# Designing a minibinder against a MarR family regulator

The target is a MarR family transcriptional regulator from Actinomycetes.

Target sequence: MGPLSIPGSTRHRALVEKVMSELRALSTVQDRLDQYAAQRFGLNRTDLRALDLVGQAEVLSPTALAEALGMSTGATSTVLDRLEAAGYVRREPDPAHRRRTVVRMAPRAHEMSEAVFGPVLRGTLDQAAAQPDATLTAVADFLAGHRELLNRCLTAAREDDGS

Starting binder: SAEVRERLIDALVAAVARRYPGMSAEEIERLRERLRSASREELKRYARDFLERMKHMHGLSTNSQLQIAADALEISRLLEAL

Predicted starting complex, target first:
């Protein structure tokens, strides 16, 4: 069996090809949505990733952000300066530890995030909720199995790099 | 049931840890033990309060939006089952 061929009926092979094609196409569109968000916020990739981490966190210090970005504290401070100047974040005293600073997403960034991703999330939920249970089961099982396969491949690849 | 309770605790710990990137492994374990020792009503209150706070969390990528939604849906389902 070559890399472009699998056993089974003509119909079965066509369905497998369709699944492969849709996985690729979905990945491409998701990347384009994320690129659109960067353009809409007027941010480079690093600054958008930092803002994304701020928006997801309940409590986030500049030190924790630096660690998550894999950046120095100085470089992270520069990113936060830009985000604050753009009106996307605020640095505030930590209510639990008044000597510490936390970073929070500002209301303008909340509103812009909702404008870009609100329709995507709601549309996805509506689409899923409209499907029969059998369809949802098959889709969820395939996606979970594929995720597990990719994780195993990644683990194996990293172990080979470490040996 | 005991299974649902343990699944809810696991889901909460994972979701909280994602929202507190500076939380150490020791702090995560202390949270888990606190939730395991909580009464049923205390655990349900913690989950409801956390779900309310999640409404104010916003991702700026398809990936982060799906993670926030998946965490909230899982915790909500397990809470209803408890």
């Amino acid at each position: 069996m070559g890399p472009l061929s699998i056993p089974g009926s003509t119909r079965h092979r066509a369905l497998v090809e369709k699944v492969m094609s849709e996985l690729r196409a979905l990945s491409t569109v998701q990347d384009r949505l994320d690129q659109y968000a960067a353009q809409r916020f007027g941010l480079n990739r690093t600054d958008l990733r930092a803002l994304d981490l701020v928006g997801q966190a309940e409590v986030l210090s500049p030190t924790a952000l630096a660690e998550a970005l894999g950046m120095s504290t100085g470089a992270t401070s520069t990113v936060l300066d830009r985000l604050e100047a753009a009106g996307y974040v605020r640095r505030e005293p930590d209510p639990a530890h008044r000597r510490r600073t936390v970073v929070r997403m500002a209301p303008r960034a909340h509103e812009m995030s909702e404008a870009v991703f609100g329709p995507v999330l709601r549309g996805t939920l509506d689409q899923a909720a409209a499907q029969p249970d059998a369809t949802l089961t098959a889709v969820a099982d395939f996606l979970a199995g594929h995720r597990e396969l990719l994780n195993r491949c990644l683990t194996a690849a990293r172990e080979d790099d470490g040996s | 049931s005991a299974e649902v309770r343990e699944r809810l605790i696991d889901a909460l710990v994972a979701a909280v840890a994602r929202r507190y990137p500076g939380m150490s492994a020791e702090e995560i374990e202390r949270l888990r033990e606190r939730l395991r020792s909580a009464s049923r009503e205390e655990l349900k209150r913690y989950a409801r309060d956390f779900l309310e706070r999640m409404k104010h969390m916003h991702g700026l990528s398809t990936n982060s939006q799906l993670q926030i939604a998946a965490d909230a849906l899982e915790i909500s389902r397990l809470l209803e089952a408890l």

Every structure and outcome here comes from computation, and none has been measured at the bench.

## Around the target's Glu58

We begin with two binder mutations, tyrosine 20 to tryptophan and arginine 53 to leucine. Tyr20, in a loop, lies against target Glu58 and Val59 and hydrogen-bonds to the glutamate, while Arg53 reaches that glutamate from helix 3 to form a salt bridge. Computed binding goes down. Both replacements still touch Glu58, but the polar bonds disappear, probably leaving its charge poorly compensated. The starting design remains our template.

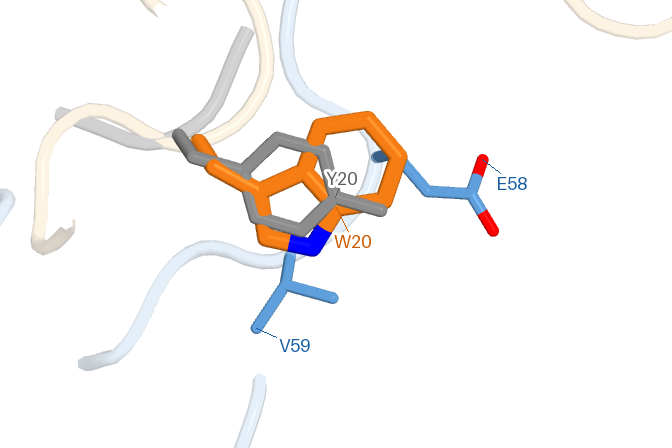
Tyrosine 20 to tryptophan beside target Glu58 and Val59, with the old side chain gray, the new one orange and the target blue. In every panel, a dashed line is a polar contact in that particular model; the text counts only contacts that most of the models share.

Now take arginine 53 to tyrosine, glycine 59 to asparagine and serine 61 to leucine. Besides the Arg53 salt bridge, this involves the binder's central loop, where Gly59 hydrogen-bonds through its backbone to target Ser113, and Ser61 bonds to target Asp52. The predicted loss is large. No reliable placement emerges, so we can only suspect crowding in the loop and the removal of polar partners.

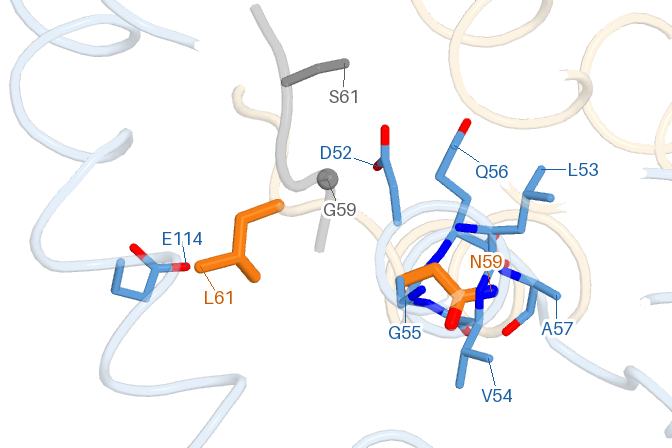
Serine 61 to leucine and glycine 59 to asparagine, laid onto the template's pose near target Asp52, Gly55 and Glu114.

## The pocket and the neighboring helices

This variant changes phenylalanine 50 to serine, leucine 60 to phenylalanine and serine 61 to asparagine. Phe50, in helix 3, only grazes target Glu58. Leu60 occupies a pocket lined by target Phe41, Leu48 and Leu51, with its backbone joining Ser61 in bonding to Asp52.

The variant underperforms in silico. The new ring additionally reaches target Met105, Ala109 and Ser113, and Asn61 keeps the Asp52 bond. However, binder Arg19 and Met57 lose contacts along the target's Ala57–Glu58 loop, which may outweigh the fuller pocket.

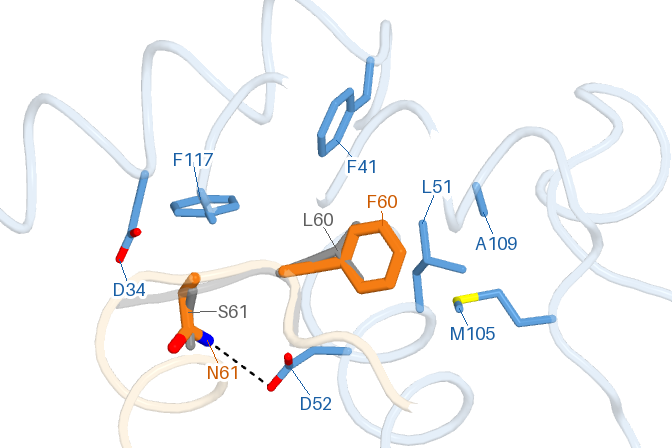
Leucine 60 to phenylalanine and serine 61 to asparagine among target Phe41, Leu51, Asp52 and Met105.

In binder helix 4, we try threonine 62 to tyrosine and glutamine 65 to threonine. Thr62 touches target Leu33 and makes a backbone hydrogen bond to Asp34; Gln65 bonds to target Ser113 and rests against Phe117.

Computed binding goes up, and this becomes the template. Tyr62 keeps the backbone bond and reaches target Gln30 and Val120. Thr65 gives up Ser113, which binder Leu60 now touches, but stays against Phe117. A better surface fit is plausible, though we cannot credit either mutation alone.

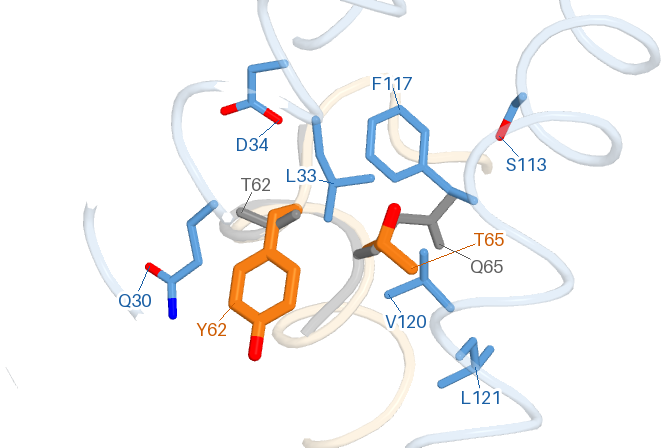
Threonine 62 to tyrosine and glutamine 65 to threonine, with target Gln30, Asp34, Phe117 and Val120.

Next come histidine 58 to arginine, leucine 60 to serine and threonine 65 to glycine. His58 touches target His110 and pairs backbones with Gly55, Leu60 sits in the pocket, and Thr65 covers target Phe117. The combination is predicted to destabilize the complex. Arg58 gains a salt bridge to target Glu114 and Ser60 adds hydrogen bonding, but Gly65 leaves Phe117. The lost nonpolar packing probably costs more than the polar bonds return.

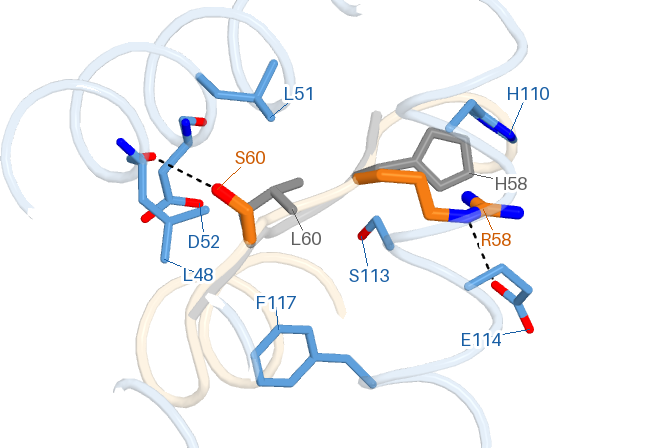
Leucine 60 to serine and histidine 58 to arginine near target Leu48, Asp52, His110 and Glu114.

Consider arginine 19 to glycine with leucine 60 to proline. Arg19, in helix 1, touches target Ala57 and pairs backbones with Glu58, while Leu60 has its backbone bond to target Asp52. Computed binding drops sharply. Both bonds vanish, as does the one between binder His58 and target Gly55. Proline has no amide hydrogen to donate and glycine can loosen a helix, so both may contribute.

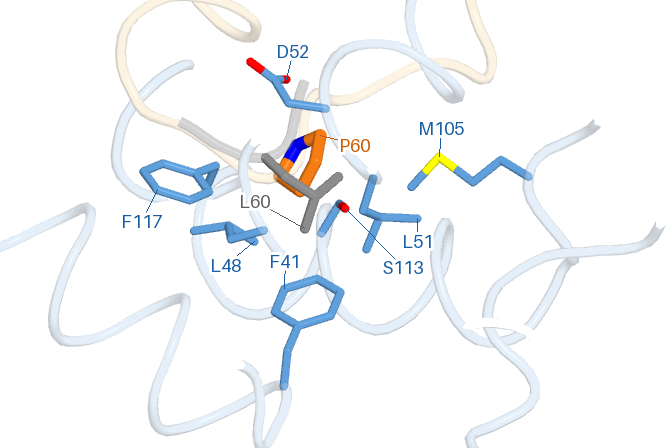
Leucine 60 to proline, surrounded by target Phe41, Leu51, Asp52 and Met105.

We then pair arginine 19 to leucine with alanine 69 to valine. Arg19 holds the target's Ala57–Glu58 loop, and Ala69, in helix 4, meets target Leu121. The result is a large predicted loss. Val69 extends to target Leu125, but Leu19 shifts to Gln56 and loses the backbone bond to Glu58. That missing bond is a likely cause, although valine could also fit the helix poorly.

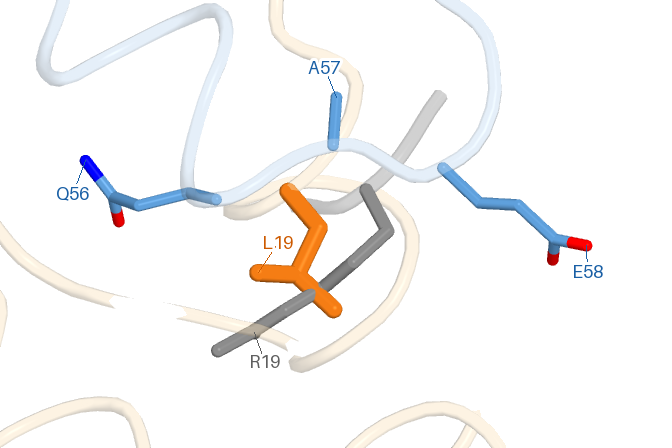
Arginine 19 to leucine beside target Gln56, Ala57 and Glu58.

Back in the central loop, we try glycine 59 to lysine and leucine 60 to glutamate, changing the residue bonded to target Ser113 and the pocket's occupant. This variant badly underperforms in silico. Lys59 keeps the Ser113 bond and forms a salt bridge with target Glu114, but Glu60 brings negative charge into a largely oily site beside target Asp52. Repulsion and the cost of shedding water probably dominate, and binder Arg19 also loses its backbone bond.

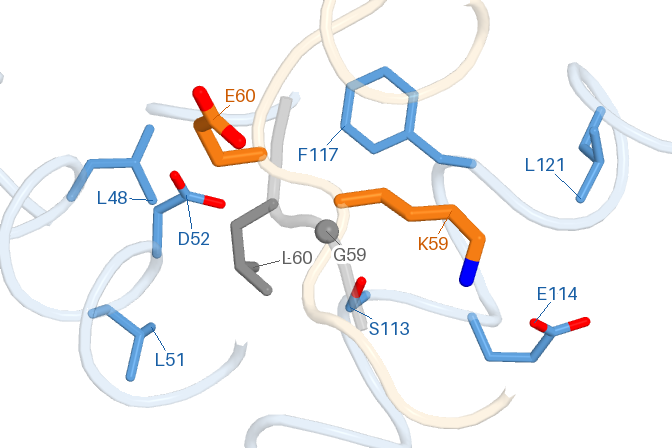
Leucine 60 to glutamate and glycine 59 to lysine near target Leu48, Asp52, Ser113 and Glu114.

Here we combine arginine 19 to alanine, histidine 58 to arginine and leucine 60 to phenylalanine. The old residues touch target Ala57, His110 and the pocket, respectively, and each makes a backbone hydrogen bond.

We get a predicted gain and a new template. All those backbone bonds survive. Arg58 hydrogen-bonds to target His110 and forms a salt bridge with Glu114, while Phe60 spreads from target Phe41 to Met105 and Ala109. Both substitutions appeared earlier in losing variants, so their value seems to depend on keeping the surrounding contacts intact.

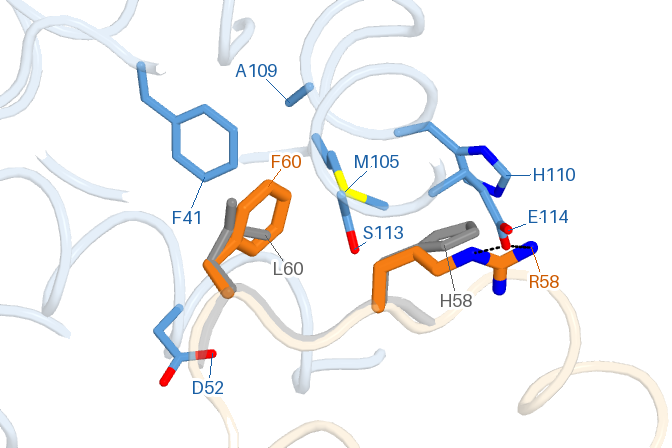
Leucine 60 to phenylalanine and histidine 58 to arginine, with target Phe41, Met105, Ala109, His110 and Glu114.

## The target loop from Gln56 to Val59

Our next mutations are tyrosine 20 to arginine, methionine 57 to leucine and glutamate 80 to arginine. Tyr20 lies against target Glu58 and Val59, Met57 opens the central loop against target Gln56 and Glu58, and Glu80, in helix 4, makes no lasting contact.

The set is predicted to stabilize the complex, and all three mutations carry forward. Arg20 forms a salt bridge with Glu58, and Leu57 adds contact with target Ala57. Charge pairing and closer packing could both help; Arg80 has no contacts to explain a contribution.

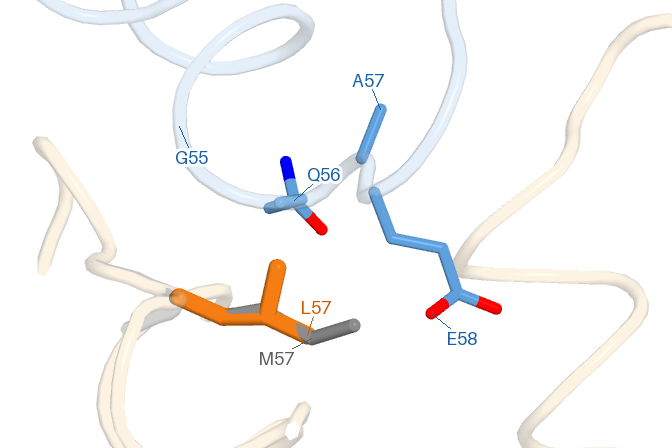
Methionine 57 to leucine alongside target Gly55, Gln56, Ala57 and Glu58.

What about arginine 53 to aspartate, threonine 65 to valine and isoleucine 68 to proline? The old residues meet target Glu58, Phe117 and Gln56, respectively. Computed binding falls steeply. Val65 keeps its contact, but Asp53 replaces a salt bridge with like charges, Pro68 hardly reaches Gln56, and binder Ala19 loses its backbone bond. Repulsion and a proline inside helix 4 are the natural suspects.

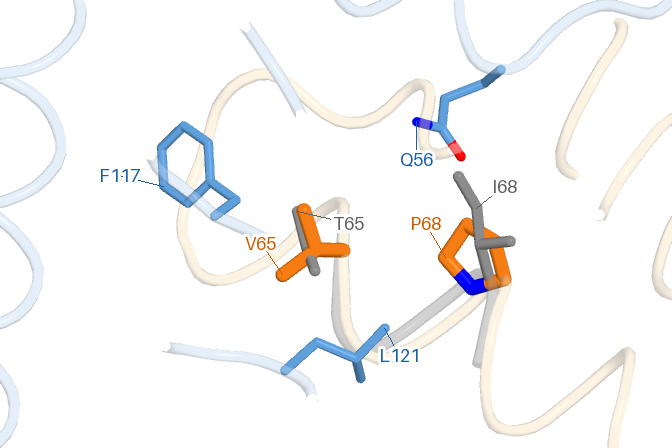
Threonine 65 to valine and isoleucine 68 to proline near target Gln56, Phe117 and Leu121.

## The central loop and helix 4

Take phenylalanine 60 to proline with serine 64 to glycine. Phe60 fills the pocket, Ser64 touches target Gln56 from helix 4, and both hydrogen-bond to target Asp52. This gives a predicted loss. Both Asp52 bonds disappear, Pro60 falls short of target Met105 and Ala109, and binder Gly59 lets go of Ser113. The loop appears less firmly anchored.

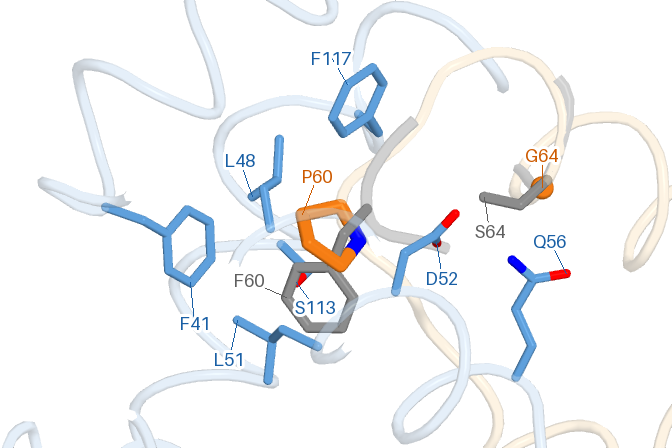
Phenylalanine 60 to proline and serine 64 to glycine, with target Phe41, Leu51, Asp52 and Gln56.

Now we make histidine 56 to asparagine and tyrosine 62 to serine. His56, in helix 3, brushes target Met105 and His110, while Tyr62 covers target Gln30, Leu33 and Val120. Computed binding is essentially unchanged, and the template stays. Asn56 remains peripheral, and Ser62 loses the ring's contacts but retains the backbone bond to target Asp34. This suggests the ring is dispensable, despite arriving in an improved variant.

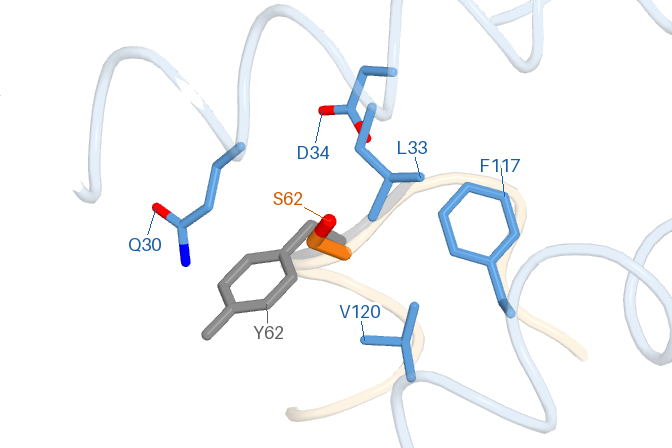
Tyrosine 62 to serine near target Gln30, Leu33, Asp34 and Val120.

Another variant combines glycine 59 to glutamine, phenylalanine 60 to leucine and leucine 73 to phenylalanine. Gly59 bonds to target Ser113, Phe60 spans the pocket, and Leu73, in helix 4, skims target Leu125.

The complex is predicted to be strongly destabilized. Gln59 keeps the bond and Phe73 settles against Leu125, while Leu60 no longer reaches target Met105 or Ala109. Since leucine served in earlier templates, these contacts hardly explain so large a drop. The loop may need a backbone shape that suits glycine.

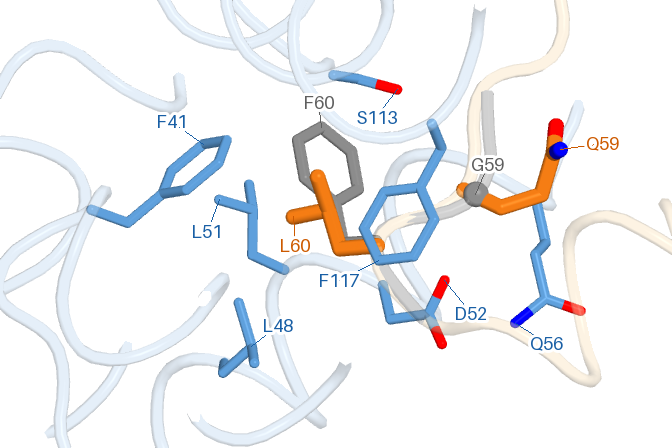
Phenylalanine 60 to leucine and glycine 59 to glutamine among target Phe41, Leu48, Asp52 and Ser113.

We also try phenylalanine 60 to glutamine, serine 64 to proline and leucine 66 to isoleucine. The pocket residue Phe60 and Ser64 both bond to target Asp52, whereas Leu66, in helix 4, has no persistent partner. Computed binding goes far down. The model cannot place this binder with confidence, but a polar group in the pocket and a proline replacing a hydrogen-bonding serine are plausible causes.

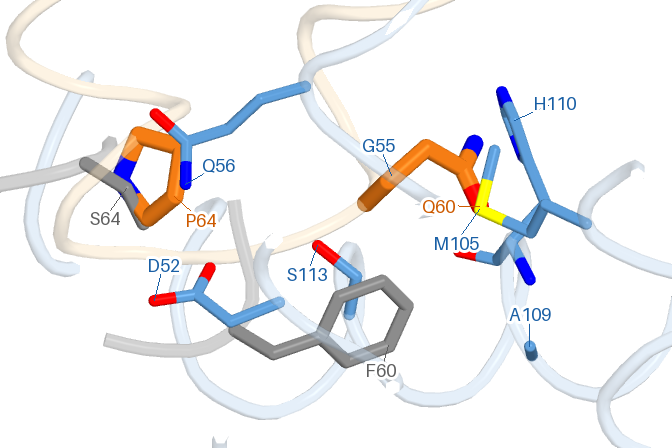
Phenylalanine 60 to glutamine and serine 64 to proline, overlaid on the template's pose near target Asp52, Gln56, Met105 and Ala109.

## What this target wants

The best design is the template that introduced Arg20, Leu57 and Arg80, and it also carries Ala19, Arg58, Phe60, Tyr62 and Thr65. It far outperforms the start in silico, with a confidently modelled interface.

Final binder: SAEVRERLIDALVAAVARARPGMSAEEIERLRERLRSASREELKRYARDFLERMKHLRGFSYNSTLQIAADALEISRLLRAL

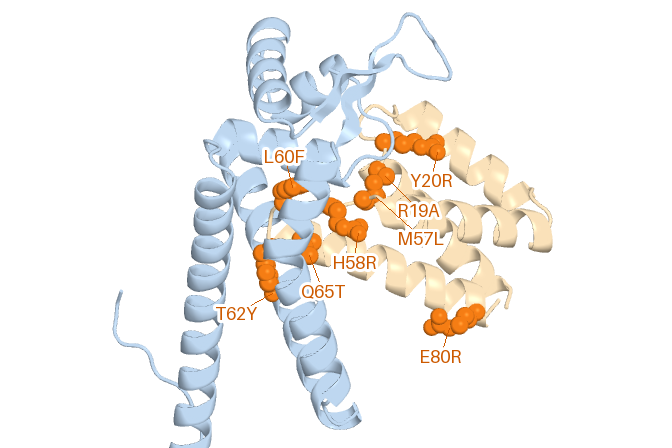
The final complex, with the target pale blue, the binder pale orange and side chains that differ from the start as orange spheres.

The predictions favor a large hydrophobic residue at binder position 60, with phenylalanine in the best design, and glycine before it. Around target Asp52, they favor hydrogen bonds from the backbone of residue 60 and from serines 61 and 64. On either side, they favor positive charge: binder arginines 20 and 53 for target Glu58, and binder Arg58 for target Glu114.

Binder position 19 can be small provided its backbone bond survives, and position 62 appears tolerant. Modest side chains at 57, 65, 68 and 69 supply the surrounding packing in the best model.

Most mutations were tested in groups, so individual effects remain inferences. Still, the predictions argue against polar residues in the pocket, acidic residues facing target Asp52 or Glu58, side chains at binder position 59, and proline at 60, 64 or 68.